# A nanobody meets a retrotransposon gag domain

Our target is a retrotransposon gag domain-containing protein from Austropuccinia psidii MF-1, possibly just one domain: MKAPECLDGTQPFKVRNFIQSCQLIFHNDPEKFSQDRNKVLYATSFLIDRTAKWIEPYLSNLTNQDPNYLLNSWKLFQSQLSTSFGDPNEVRKAEEELDSLRMEEGGHVSLYISFFRSLVS

Our starting binder is this nanobody: QVQLQESGGGLVQPGGSLRLSCAASGDIRSFFLMGWYRQSPGKQRELVATIFFNGRARHVYSVKGRFTISRENAKNAWYLQMNSLKPEDTGVYYCHALDDKNRQSWGQGTQVTVSS

Predicted structure:
Amino acid sequence: MKAPECLDGTQPFKVRNFIQSCQLIFHNDPEKFSQDRNKVLYATSFLIDRTAKWIEPYLSNLTNQDPNYLLNSWKLFQSQLSTSFGDPNEVRKAEEELDSLRMEEGGHVSLYISFFRSLVS
Amino acid sequence: QVQLQESGGGLVQPGGSLRLSCAASGDIRSFFLMGWYRQSPGKQRELVATIFFNGRARHVYSVKGRFTISRENAKNAWYLQMNSLKPEDTGVYYCHALDDKNRQSWGQGTQVTVSS
């Protein structure tokens, strides 16, 4: 299983691929990633430069148990990472990928729809 | 359950170097992450550096290029090499670990003082 590529925050198109790479890692080791905090902390190990500076204040308070604290929710982490460093044209790109996949392999449509929903939520 | 003990703190001149060590009473291969925090007088404890179970390290911006976290699994220990020390690095340094079950352990702290 390949580790995610480091994310420096200068290339918005890489944010989606980063999140997907992390989720594949979590899927293949569900015991180690049974808690969202471990998911978020794992992802933070690949943040560098601008994204590392962004997450830094949260890493100083690992005792915070609030479910709305960034380190305690993988969904919130994805959303905030995408909002802060992601590609504003992500919906358009998802639609273009759906059109391309629809012509070749029918099974990819359901995975693509799930991915699209996670990006806009 | 796991006990952590820091060593290597002390008084050093600006521009000098120190190496902090954290010894664990248990097998550090079970830790999800290991790290170093510091607390200056009148301030809150802040992260300095972290090393994860997969060997990846990260350092906060203020120490990047000057401090390096590392670990030795065989010795159940991790380290903080501190170079080019500045007066603002003065504080109590705590080692920290988070295990696979999200349980945290803290050392008692070691004083680092950077003063001429």

The site is largely helical, with target L41, Y42, S45 and F46 beside a loop carrying K32 and F33. We number each chain sequentially, without an antibody scheme. Every structure and binding outcome here is computed, not measured. Each variant is built from, and compared with, the best design so far, the incumbent.

## R58Q

We begin in the binder's CDR2, where R58 hydrogen-bonds to the backbone of target T44 and A52 and touches L59. Here is the prediction for R58Q: binding is flat. Glutamine bonds to the backbone of target T44 and L47, apparently a fair exchange. We keep the starting design.

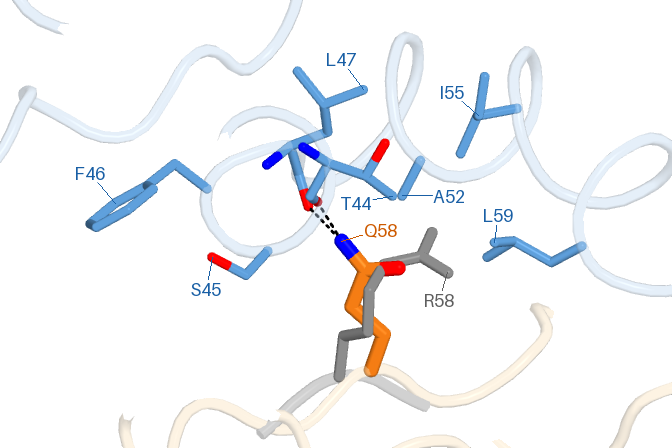
R58Q near target T44, L47 and A52, with the old side chain gray, the new one orange and target residues blue. In every panel, a dashed line is a polar contact in that particular model; a bond that most other predictions lack is treated as absent in the text.

## F53P

Binder F53 rests against target K32 and Y42. The F53P variant is predicted to be less able to bind. Proline makes no lasting contact, and binder F52 and R56 lose packing too, so the ring probably helps seat the loop.

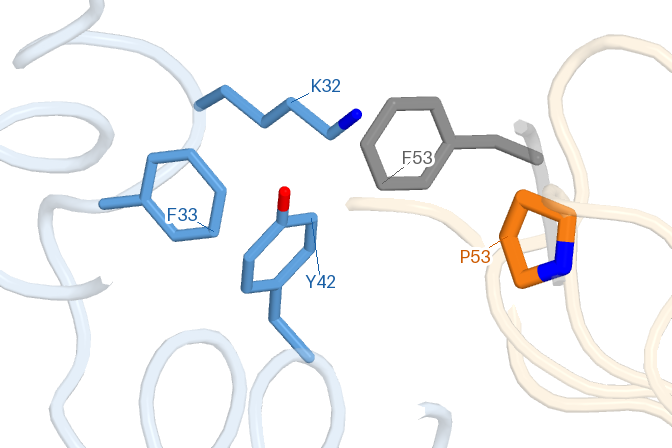
F53P with target K32, F33 and Y42.

## L33D/F52A/R58K

Binder L33 and F52 both cover target L41, F52 also meets S45, and R58 bonds to the target backbone. Make these swaps, and predicted binding goes down. Aspartate loses contact, alanine only grazes target S45, and lysine bonds to target L47's backbone. Uncovering greasy L41 may hurt, but we cannot separate the swaps.

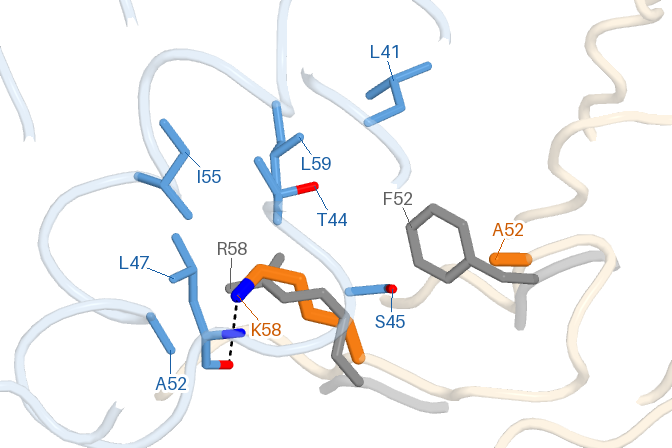
R58K and F52A with target L41, S45 and L47.

## F52E/F53M

These binder rings lie across target L41, S45, K32 and Y42. Here F52E/F53M sharply lowers predicted binding. No reliable bound arrangement emerges, so we have no contacts to read. Trading two rings for a charge and a flexible chain plausibly spoils a hydrophobic surface.

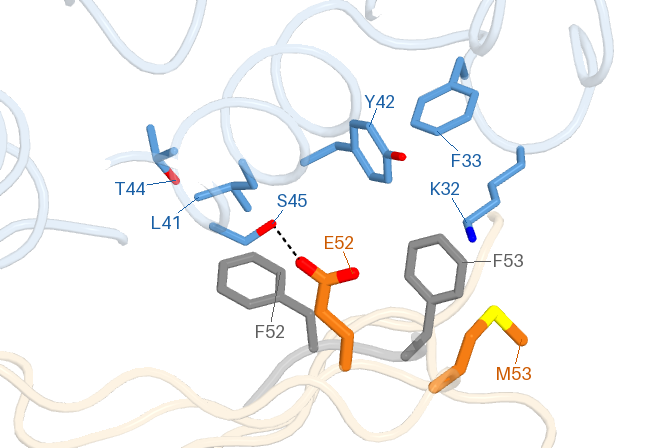
F52E and F53M with target K32, L41 and Y42.

## F32Y

In CDR1, binder F32 nestles among target K32, F33, N38, L41 and Y42. The computed call for F32Y: binding is down. Tyrosine gains a hydrogen bond to target N38's backbone but loses Y42. Accommodating the hydroxyl may shift a well-fitted ring.

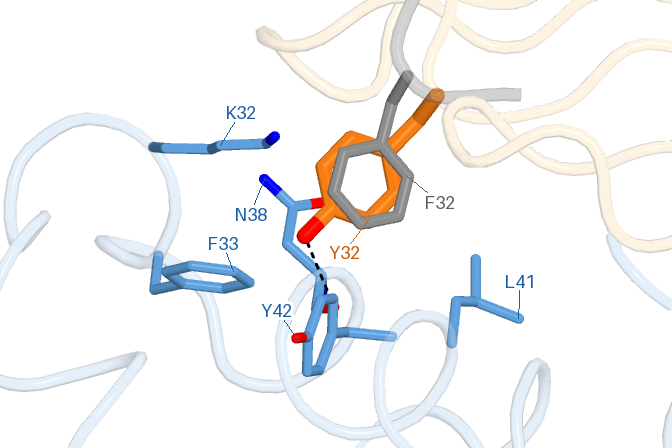
F32Y with target F33, N38 and Y42.

## D100N

Over in CDR3, binder D100 just brushes target K32 and N38. The D100N variant is expected to bind better, and becomes the incumbent. Asparagine settles against target K32, and its backbone bonds to N38. Shedding a negative charge near target E31 may help.

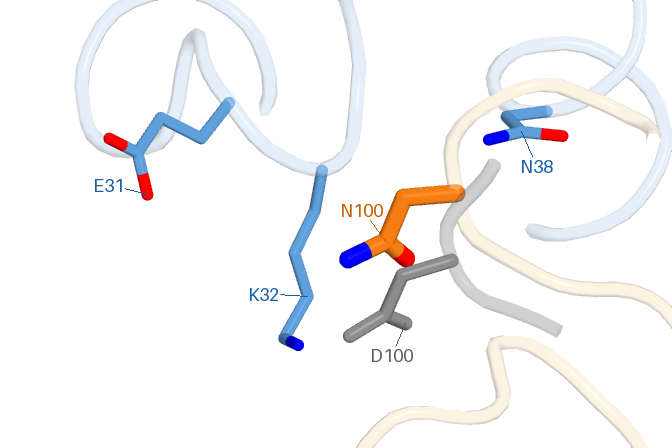
D100N with target E31, K32 and N38.

## F53W/N54D/R56N

Binder F53 touches target K32, F33 and Y42, N54 skims Y42 and F46, and R56 meets F46 and bonds to S45's backbone. Change all three, and modelled binding goes up, so we carry them forward. Tryptophan keeps the same partners, aspartate hydrogen-bonds to target Y42, and asparagine bonds to S45 while touching F46. A broader ring beside short polar groups seems to fit, though the credit is shared.

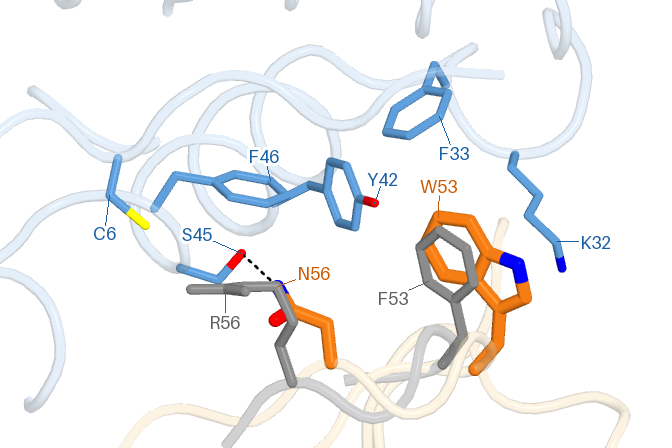
F53W and R56N with target F33, Y42, S45 and F46.

## F32L/W53F/N100E

All three binder residues touch target K32. F32 and W53 also reach F33, and N100's backbone bonds to N38. Here the swaps lower predicted binding steeply. Glutamate forms a salt bridge with target K32 and phenylalanine keeps tryptophan's partners, but leucine holds only N38. Lost aromatic surface may outweigh the new charge pair, though no swap is isolated.

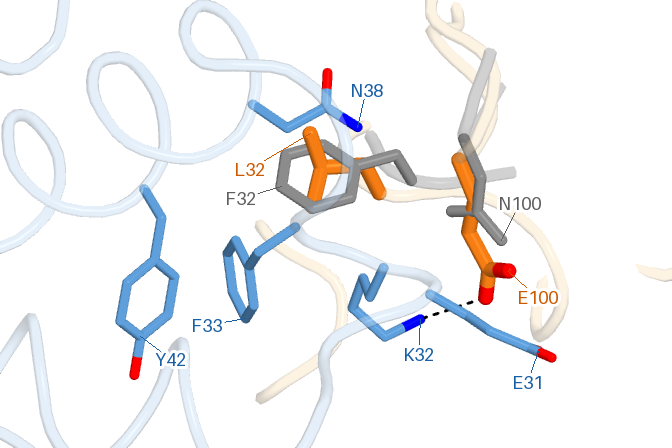
N100E and F32L with target K32, F33 and N38.

## H59L/N100Y

Binder H59 hardly reaches target E56, while N100 engages K32 and N38. The prediction for H59L/N100Y: binding is flat, and the incumbent stays. Leucine finds no steady partner, and tyrosine preserves both of asparagine's contacts. A backbone bond can presumably survive quite different side chains.

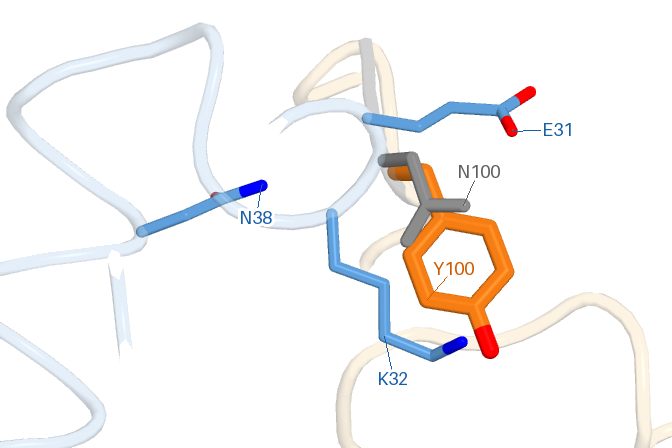
N100Y with target E31, K32 and N38.

## W53F/D54E/L98Y

Binder W53 spans target K32, F33 and Y42, D54 bonds to Y42, and L98 grazes N38 and L41. This variant is predicted to be far less able to bind. Phenylalanine keeps its partners and tyrosine bonds to target R37, but the Y42 bond disappears, as does binder N100's bond to target N38. Glutamate may be too long, or tyrosine may displace CDR3.

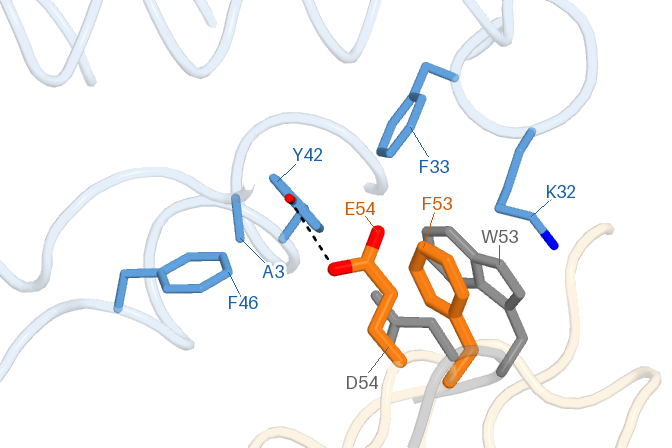
W53F and D54E with target F33, Y42 and F46.

## W53Y

Now we change only binder W53, the ring against target K32, F33 and Y42. Make W53Y, and computed binding goes down. Tyrosine retains target K32 and Y42 but misses F33, suggesting that the larger indole fills this surface better.

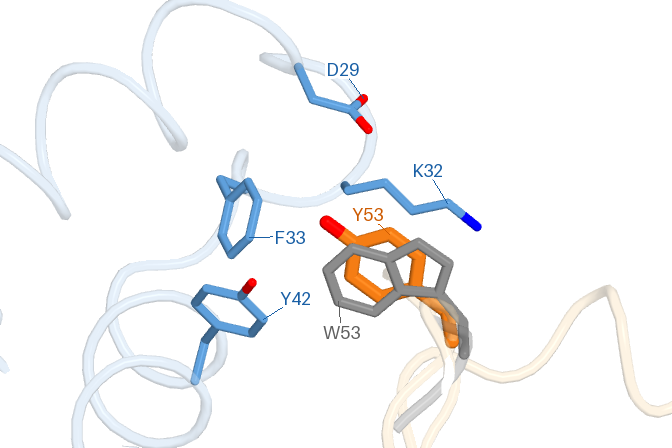
W53Y with target K32, F33 and Y42.

## R58Q/L98G

Binder R58 currently bonds to the backbone of target T44 and L47, while L98 only skims N38 and L41. Here R58Q/L98G raises predicted binding, giving us a new incumbent. Glutamine bonds to both backbone and side chain of target T44. Glycine makes no steady contact, but binder D99 gains a backbone bond to target N38, perhaps because CDR3 can settle closer. R58Q alone was neutral in a different background, so we cannot assign the gain to either swap.

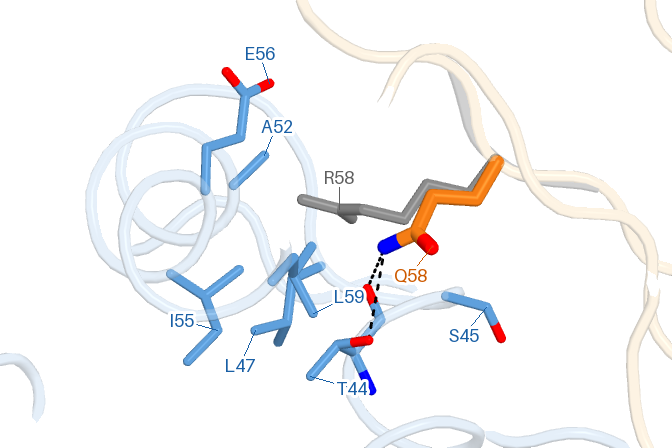
R58Q with target T44, S45 and L47.

## D54P

Binder D54 touches and hydrogen-bonds to target Y42. The modelled call for D54P: binding is far down. Proline contacts target Y42, S45 and F46 but cannot make that bond, and binder F32 and F52 both lose Y42. Its rigid ring may also distort the loop.

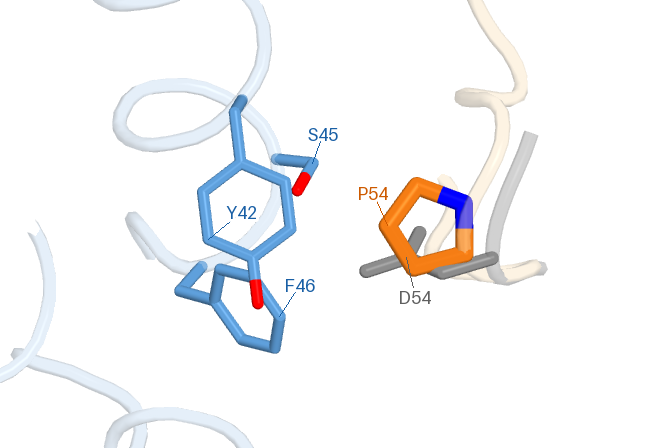
D54P with target Y42, S45 and F46, the old binder laid onto the new pose.

## L33S

Binder L33 leans on target L41. The L33S variant is expected to bind about as well, so we keep the incumbent. Serine gives up the contact, which suggests it contributes little.

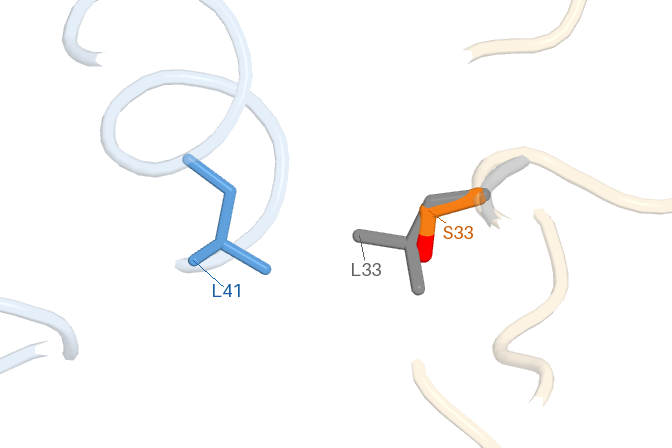
L33S with target L41.

## F32L/N100H

Binder F32 contacts target K32, F33, N38 and Y42, and N100 engages K32 and N38. Make both swaps, and predicted binding goes down heavily. Histidine preserves asparagine's contacts, while leucine loses both target aromatics. That makes leucine the likelier cause, without proving it.

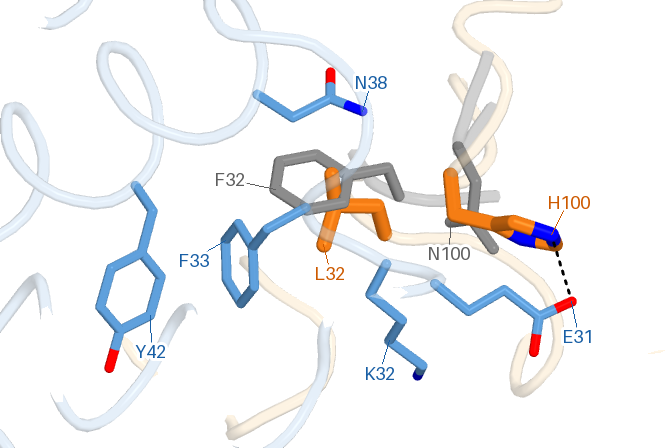
N100H and F32L with target K32, F33, N38 and Y42.

## F32M

What about changing binder F32 alone, with those same partners? Here F32M greatly lowers computed binding. Methionine also loses target F33 and Y42, and binder D54's bond to Y42 goes too. Hydrophobicity alone seems insufficient, and the flat ring probably supports its neighbors.

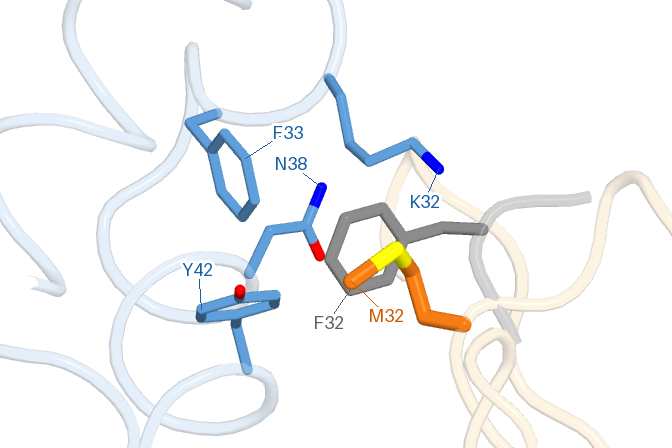
F32M with target K32, F33, N38 and Y42.

## N56F/N100S

Binder N56 bonds to target S45 and touches F46, while N100 meets K32 and N38. The prediction for N56F/N100S: binding is sharply down. Phenylalanine reaches target A3, Y42 and F46 but forfeits the S45 bond. Serine keeps the backbone bond to target N38 but loses K32. Either loss could matter.

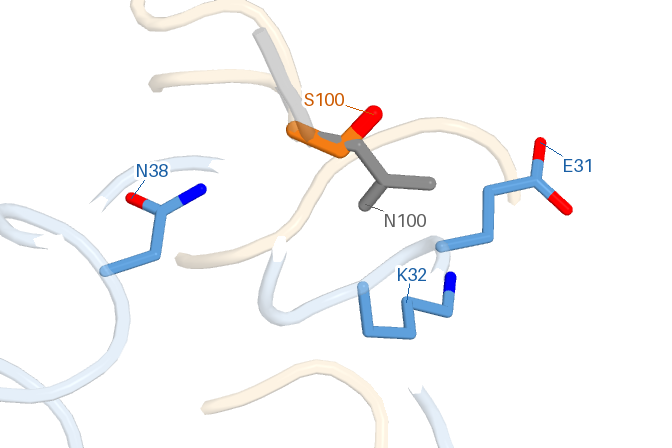
N100S with target E31, K32 and N38.

## N56Y

Again we take binder N56, the partner of target S45 and F46. The N56Y variant is predicted to bind far less well. Tyrosine still touches target F46 but loses the S45 bond, so a compact polar group appears to suit this spot better than a ring.

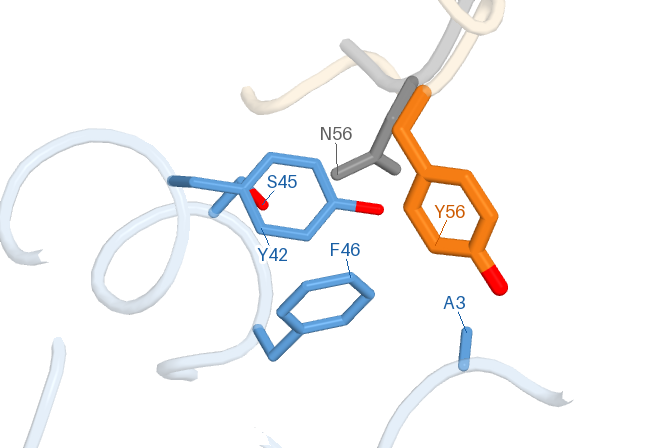
N56Y with target Y42, S45 and F46.

## What this target wants

Our best design is the R58Q/L98G variant, carrying F53W/N54D/R56N/R58Q/L98G/D100N in all. It has a confidently modelled interface and is predicted to bind far better than the start: QVQLQESGGGLVQPGGSLRLSCAASGDIRSFFLMGWYRQSPGKQRELVATIFWDGNAQHVYSVKGRFTISRENAKNAWYLQMNSLKPEDTGVYYCHAGDNKNRQSWGQGTQVTVSS

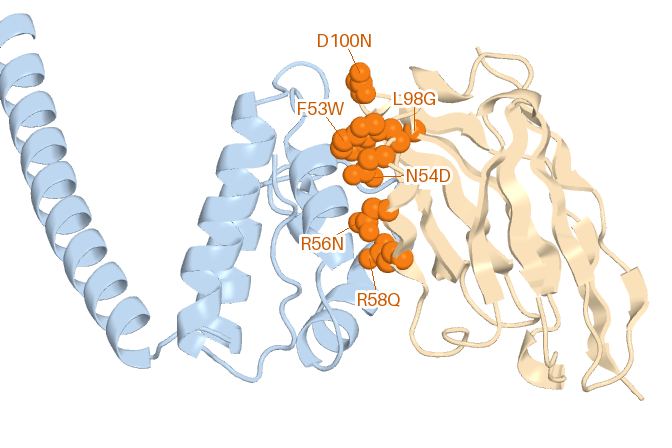
The final complex, with the target pale blue, the binder pale orange and changed side chains as orange spheres.

The predictions favor an aromatic core, with binder F32 and W53 against target K32, F33 and Y42. Binder F52 covers target L41, though it was never changed alone. Around that core they favor compact hydrogen-bonding groups: binder D54 for target Y42, N56 for S45 and Q58 for T44.

In CDR3, they favor backbone bonds from binder positions 99 and 100 to target N38, with neutral asparagine at 100 and, more tentatively, glycine at 98. Binder positions 33 and 59 look tolerant.

They argue against replacing the phenylalanine at binder position 32, shrinking the ring at 53, putting proline at 53 or 54, or placing an aromatic ring at 56.